Interviewer: The target is a DUF2190 family protein from Piscirickettsia, with this sequence: MILIPNGYLIPALPQPSPNLFGIAAADLSGSQNAAVSITKDGFTVTAAGKACDGILQNTPKKSEDCEIICSGAVKATAAGAITAGDYVKVASNGQLIQAAAGDTATGAALETAKAAGDLIGIHLIPNGYLILAAPSK

The starting binder is a nanobody, numbered sequentially along its chain: EVKLVESGGGLVQPGGSLRLSCAASGSDSIFRIMGWYRQTPGKQRDLVADILKNMKAIYGDSVKGRFTISRDNTKNTVYLQMNSLKPEDTAVYYCYGADSDFREYWGQGTQVTVSS

Modelled complex:
């Protein structure tokens, strides 16, 4: 069981410990809790609207080791308001924002974000998935 | 106590179909997020499909067009209709859910085997 800030408890088992390892391809010391993607040179911040490989947990400088959560519940930085229970996508600087049908989802929000900079729990779904609208009635 | 209870797994021939069900028992409110993951031995769980209370959904690339996720909010139940099954769909399928307080739950898993 994993406790995240603000008292929310998340079961850790039976799922594997979902870390990726590698080096930072650029200075990521300002990118803690941001979406990151692997390249031939190491990890970089995920571009807006693109699929990520995980959420950065530490503050590495270029060529230092990254600690990355690639599945399960994780805290991530919001780029603005997000409604709990809805899908999120990558915005600028690897931060997450409310997504809509037609966007590429990187997870679902487990907490509401009120403003940019808020750190919220998400159910991470890496590799990017097209959000399909609810069927019409 | 809240539990996710899976059913519908089994053995099926290639090209066949199965329908998985997962009910959230013990909950007084409708789950906000429900979905299916699958795992083969020695690998991480992969998303199969996910669906929100408002019926927006996502699918893994390898199942899109063949699998359909749906849910019945009145029964707190999620379904996975699996068509055109292939040997590579063989895995343990796990139900996932987040309740109205966003506590997360996983089912025990149900085996799906696609084999001639």
């Amino acid at each position: 069981m994993i406790l995240i800030p603000n008292g929310y408890l998340i079961p850790a088992l039976p799922q594997p410990s979902p870390n990726l390892f590698g080096i930072a391809a650029a200075d990521l010391s300002g990118s803690q809790n941001a979406a990151v993607s692997i390249t031939k040179d190491g990890f970089t911040v995920t571009a807006a609207g693109k699929a990520c490989d995980g959420i950065l947990q530490n503050t590495p400088k270029k060529s230092e080791d990254c600690e990355i959560i690639c599945s399960g519940a994780v805290k991530a930085t919001a780029a603005g308001a997000i409604t709990a229970g809805d899908y999120v996508k990558v915005a600028s600087n690897g931060q997450l924002i409310q997504a809509a049908a037609g966007d590429t989802a990187t997870g679902a929000a487990l907490e509401t974000a009120k403003a940019a900079g808020d750190l919220i729990g998400i159910h991470l779904i890496p590799n990017g998935y097209l959000i399909l609208a609810a069927p019409s009635k | 106590e809240v539990k996710l209870v899976e059913s519908g797994g089994g053995l099926v021939q290639p090209g066949g179909s199965l329908r998985l069900s997962c009910a959230a028992s013990g909950s007084d409110s409708i789950f906000r997020i429900m979905g299916w993951y699958r795992q083969t031995p020695g690998k991480q769980r992969d998303l199969v499909a996910d669906i929100l209370k408002n019926m927006k959904a996502i699918y893994g690339d390898s199942v899109k067009g063949r699998f359909t996720i749906s849910r019945d909010n009145t029964k707190n139940t999620v379904y996975l209709q699996m068509n055109s099954l292939k040997p590579e769909d063989t895995a343990v399928y796990y139900c996932y859910g987040a309740d109205s307080d966003f506590r997360e739950y996983w089912g025990q898993g149900t085996q799906v085997t696609v084999s001639s």

Designer: Every structure and every effect on binding here comes from computation, not experiment.

Interviewer: In the binder's CDR2, L52 rests against target D86 and Y87, while K56 forms a salt bridge with D86 and touches target Y87 and I131. Can I order L52T with K56R without worrying about losing binding?

Designer: Yes, predicted binding holds about steady, and the parent sequence stays. Both replacements keep those contacts in a shifted pose, and R56 adds a backbone hydrogen bond with target Y87. Preserving the positive charge probably helps.

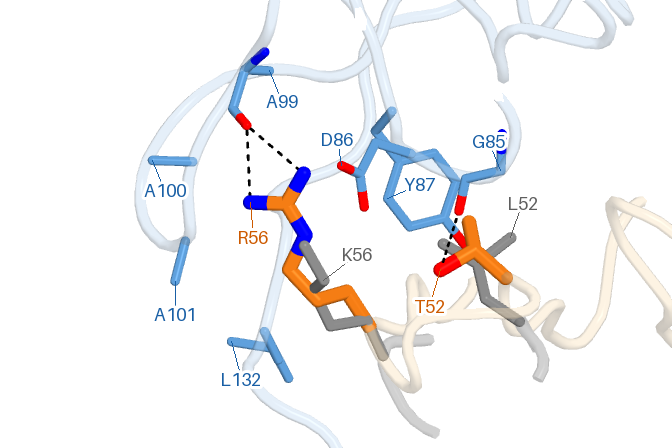
L52T and K56R near target D86 and Y87, with old side chains gray, new ones orange and target residues blue. Each close-up shows one of several predicted models, with close polar atoms joined by dashes; the text counts only contacts that most of the models share.

Interviewer: In CDR1, R32 grazes target A84 and G85, and I33 contacts target A108. Does R32E with I33V strengthen or weaken the complex?

Designer: Neither, in the prediction, so the pair is left behind. E32 hydrogen-bonds to the target's G85 backbone and V33 meets target H123, but binder E104 loses its hydrogen bond to that histidine. Gains and losses may cancel.

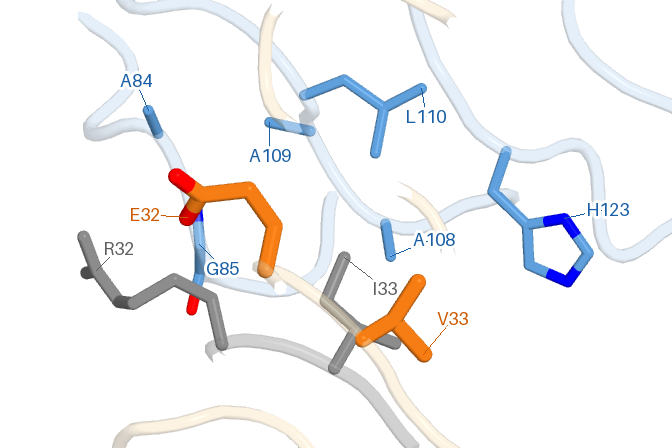
R32E and I33V near target G85, A108, L110 and H123.

Interviewer: In CDR3, F102 lies against target A84, G85 and L110, while R103 has no lasting contact. Would F102R with R103N disrupt binding?

Designer: No, modelled binding looks undisturbed, and the parent sequence stands. R102 keeps target L110 and forms a salt bridge with target E111, perhaps making up for the missing ring. N103 stays unengaged.

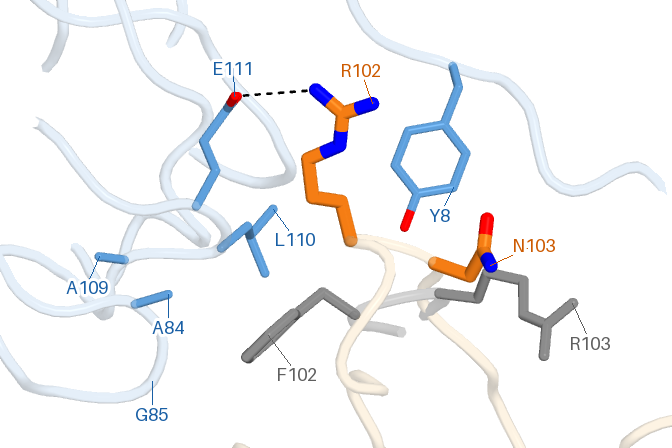
F102R and R103N with target A84, G85, L110 and E111.

Interviewer: How does replacing that same ring through F102V alone affect affinity?

Designer: Predicted affinity decreases. No reliable bound arrangement emerges, so I can only infer that the shorter valine covers this patch less well.

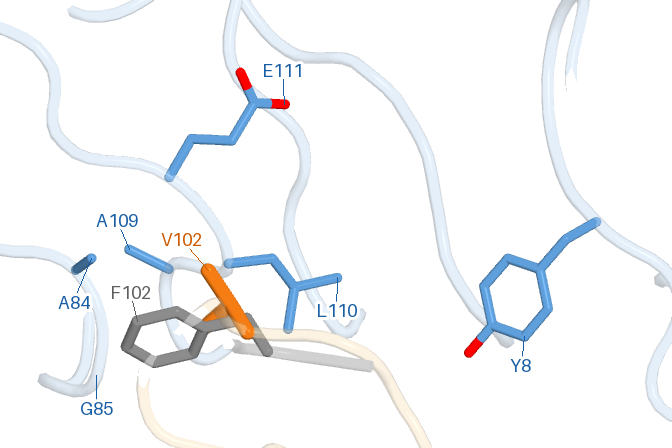
F102V near target A84, G85 and L110.

Interviewer: CDR2's I58 sits among target Y87, I125, Y129 and I131. Would one anticipate the I58M variant binding less well than the parent sequence?

Designer: Yes, much weaker binding is predicted, with no trustworthy pose. This hydrophobic cluster may need isoleucine's compact, branched shape more than a flexible methionine.

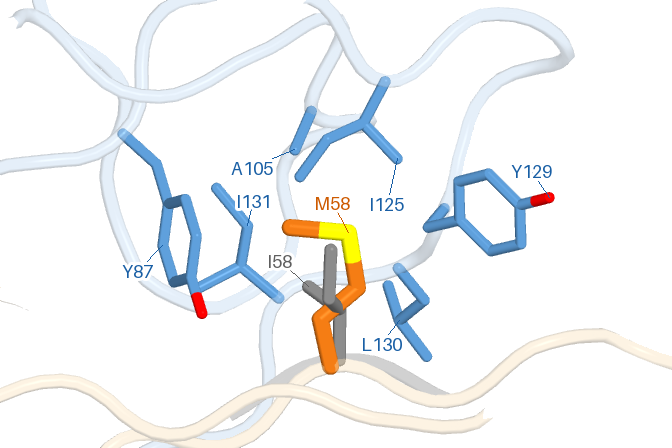
I58M, laid onto the parent pose, among target Y87, I125, Y129 and I131.

Interviewer: CDR2's N54 brushes target D86 and A134, and CDR3's A98 brushes target L110. Does N54L with A98M leave binding intact?

Designer: No, it severely impairs predicted binding, and the binder cannot be placed with confidence. Either larger side chain might crowd the interface, but this variant cannot say which.

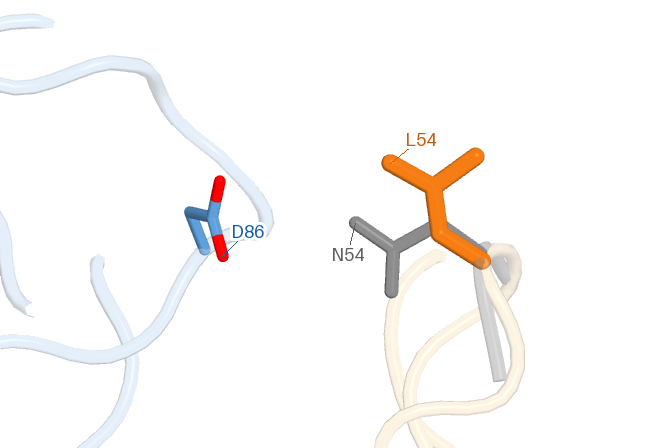
N54L, laid onto the parent pose, beside target D86.

Interviewer: Can I order N54S alone, at that position beside target D86, without losing binding?

Designer: Yes, binding is expected to improve greatly, and this becomes the parent sequence. S54 only grazes target A134, so the contacts don't explain the gain. A small polar residue may suit the loop better.

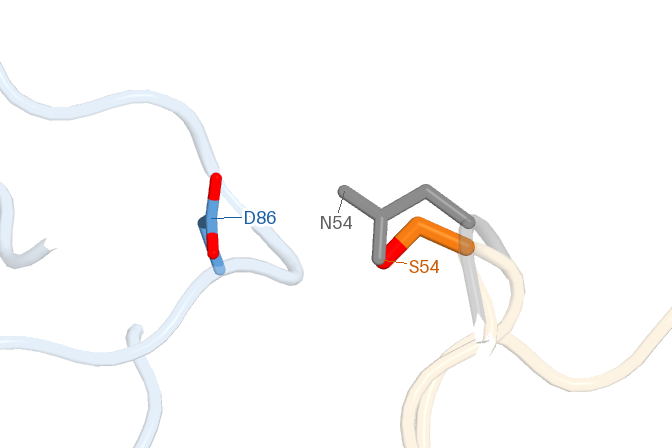
N54S beside target D86.

Interviewer: With S54 in place, binder F102 still touches target A84, G85 and L110. Does F102V strengthen or weaken this complex?

Designer: It weakens the modelled complex. The binder shifts, and V102 contacts target L110 and E111 but not A84 or G85. Phenylalanine's reach seems useful in this background.

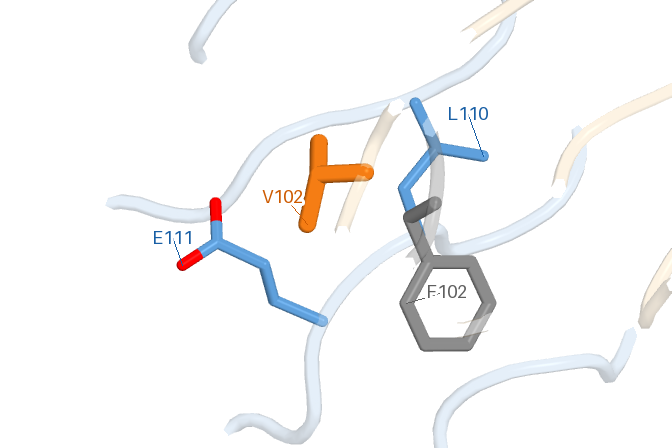
F102V near target L110 and E111, with the old binder laid onto the new pose.

Interviewer: Binder R32 now just skims target G85. Would R32T disrupt binding?

Designer: Yes, predicted binding falls sharply. T32 settles against target G85, but the pose moves, separating binder I33 from target A108 and binder F102 from G85. Those losses may matter more than charge, since the variant containing R32E holds steady.

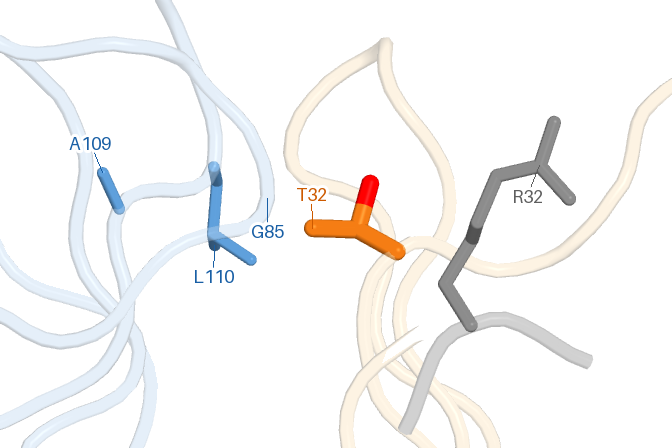
R32T near target G85, A109 and L110.

Interviewer: Binder K56 pairs with target D86 and touches Y87, I131 and A133, while binder F102 covers target A84, G85 and L110. Evaluate the effect of K56N with F102R on affinity.

Designer: Computed affinity decreases greatly. N56 loses the salt bridge, and R102 gains one with target E111 but leaves L110. Binder D50 also loses packing and a hydrogen bond with target Y87. The new charge pair apparently cannot repay all that.

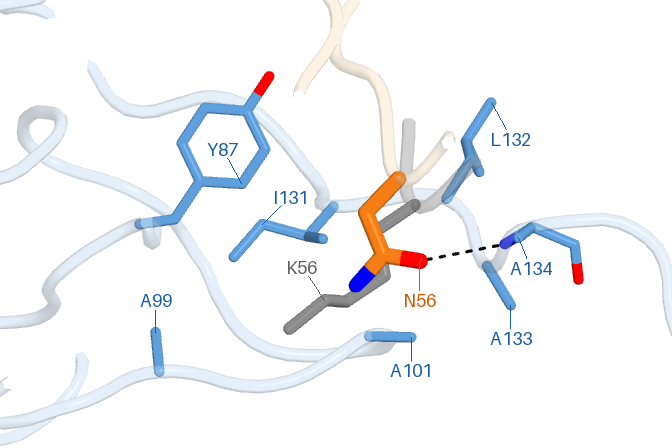
K56N near target Y87, I131 and A133.

Interviewer: Would one anticipate weaker binding from K56N alone, changing only that partner of target D86?

Designer: Yes, weaker binding is predicted, though the drop is smaller than with the pair. N56 retains only target I131. Being short and neutral, asparagine cannot form the salt bridge that lysine and arginine both make, which likely explains the cost.

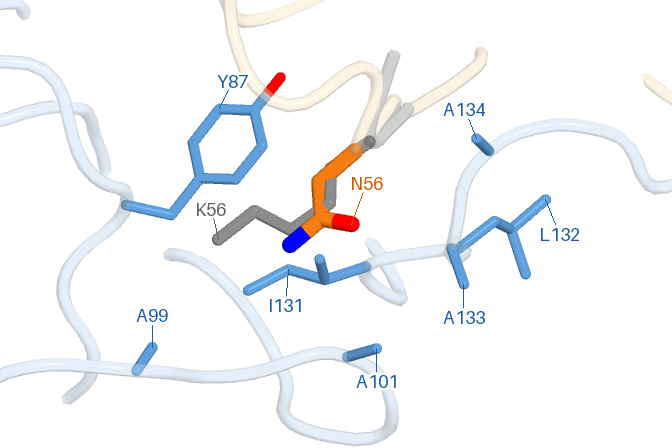
K56N alone near target Y87, I131 and A133.

Interviewer: CDR2's D50 lies against target Y87 and hydrogen-bonds with it. Does D50W leave binding intact?

Designer: No, it badly impairs modelled binding. W50 contacts target H123 and I125 instead of Y87. In the shifted pose, binder Y37 loses target H123 and binder I33 loses target A108. The bulky ring probably displaces neighbors while removing a polar anchor.

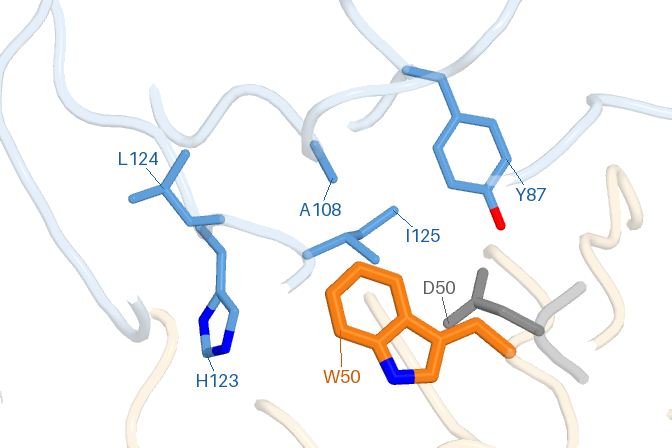
D50W near target Y87, H123 and I125.

Interviewer: Binder I58 occupies the cluster around target I125 and Y129, and binder A98 grazes target L110. Can I order I58W with A98D without losing binding?

Designer: No, binding is expected to drop steeply, and no dependable pose appears. Tryptophan may overfill the cluster, or aspartate may put a charge against leucine; the effects aren't separated.

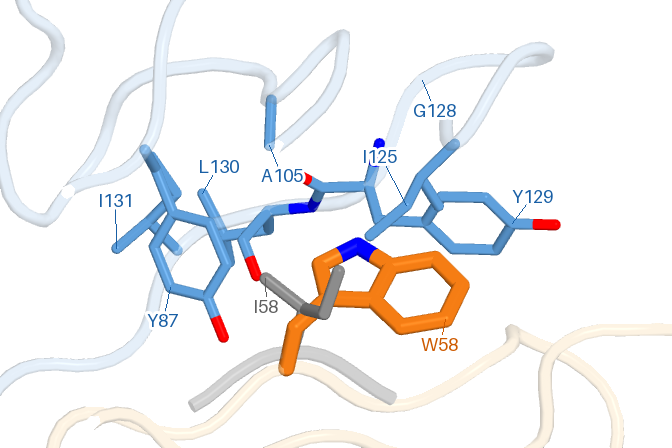
I58W, laid onto the parent pose, among target Y87, I125, Y129 and I131.

Interviewer: In CDR2, L52 contacts target G85, D86 and Y87, while K53 has no stable partner. Does L52A with K53S strengthen or weaken the complex?

Designer: It strengthens the predicted complex, and both mutations join the parent sequence. A52 makes a backbone hydrogen bond with target Y87, and S53 bonds to the target's G85 backbone. Binder R32 gains a hydrogen bond to the target's L110 backbone, although binder Y37 loses target H123. Smaller side chains may let the loop sit closer, but neither mutation can take sole credit.

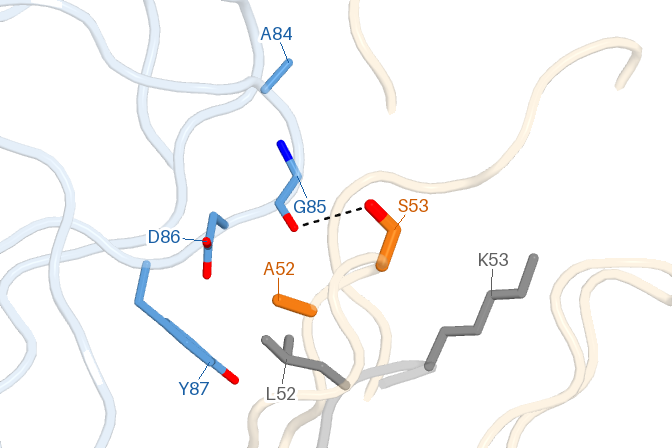
L52A and K53S near target G85, D86 and Y87.

Interviewer: Binder I33 now touches target Y87, A108 and H123, and CDR2's M55 shares a backbone hydrogen bond with target A134. Would I33A with M55V disrupt binding?

Designer: No, computed binding looks undisturbed, and the parent sequence stays. A33 keeps only target H123, and V55 touches target A134 without that bond. New contacts from binder D50 and I51 to target Y87 may compensate.

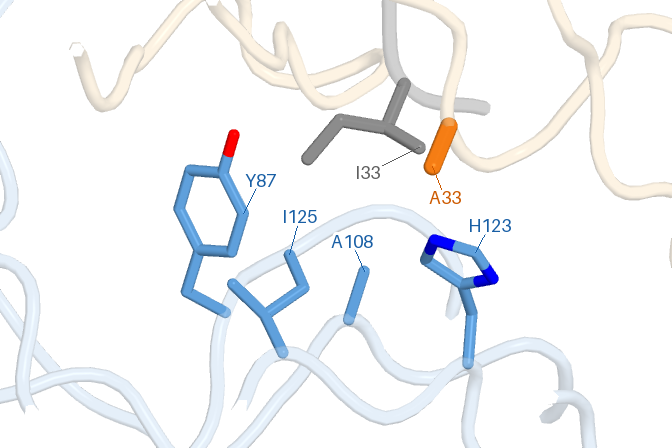
I33A near target Y87, A108 and H123.

Interviewer: Binder A98 still only brushes target L110. What does A98L do to affinity?

Designer: Predicted affinity decreases greatly. L98 reaches target L110 and H123, but the pose shifts, and binder R32 and I33 lose those respective partners. Crowding is plausible, and would also fit the variants containing A98M and A98D.

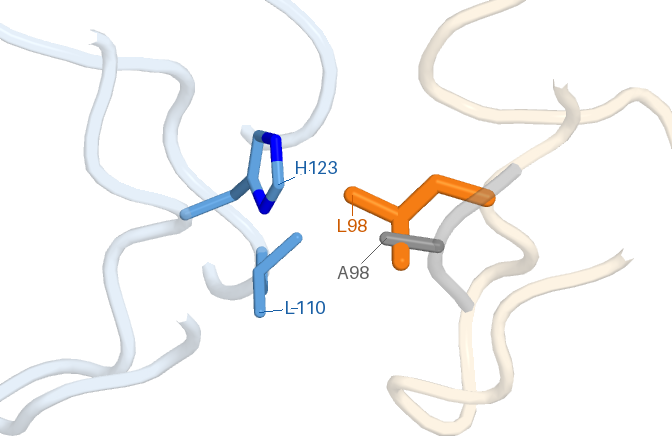
A98L near target L110 and H123.

Interviewer: In CDR3, D99 skims target L110, and F102 now contacts target K75, L110, E111 and G121. Does D99N with F102V leave binding intact?

Designer: Yes, and it improves predicted binding, so both are kept. N99 still skims target L110, V102 touches target E111 and G121, and binder A98 now rests against L110. Valine's different showing here could reflect the altered pose, or D99N removing a negative charge in the region of target E111. No variant separates these explanations.

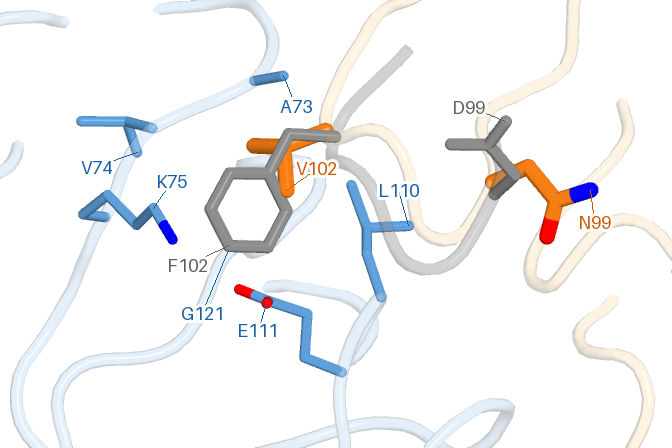
D99N and F102V near target K75, L110, E111 and G121.

Interviewer: Which design comes out best overall?

Designer: The one carrying L52A, K53S, N54S, D99N and F102V. It is predicted to bind far better than the start, with a confidently modelled interface. Its sequence is: EVKLVESGGGLVQPGGSLRLSCAASGSDSIFRIMGWYRQTPGKQRDLVADIASSMKAIYGDSVKGRFTISRDNTKNTVYLQMNSLKPEDTAVYYCYGANSDVREYWGQGTQVTVSS

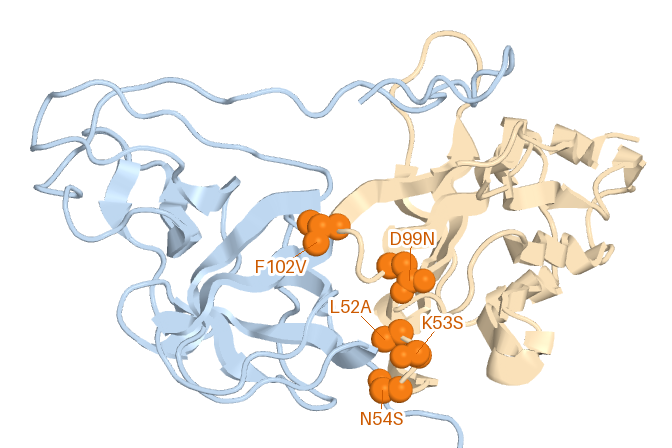
The final complex, with the target pale blue, the binder pale orange and the mutated side chains as orange spheres.

Interviewer: What does this target want from a binder?

Designer: The predictions favor a CDR2 fitted closely against target G85, D86 and Y87. On the binder, that means D50 hydrogen-bonding to the tyrosine, a long positive side chain at 56 for the aspartate, and small residues at 52 to 54. In the final model, both S53 and S54 bond to the target's G85 backbone. Binder I58 supplies a branched hydrophobic side chain for target Y87, I125, Y129 and I131.

Around target L110 and H123, they favor keeping binder R32 and a small alanine at 98. Positions 33 and 55 tolerate the smaller pair tried, while the best residue at 102 depends on the surrounding sequence. They argue against tryptophan at 50, asparagine at 56, methionine at 58, threonine at 32 and extra bulk at 98, where a new contact can come at the expense of existing ones.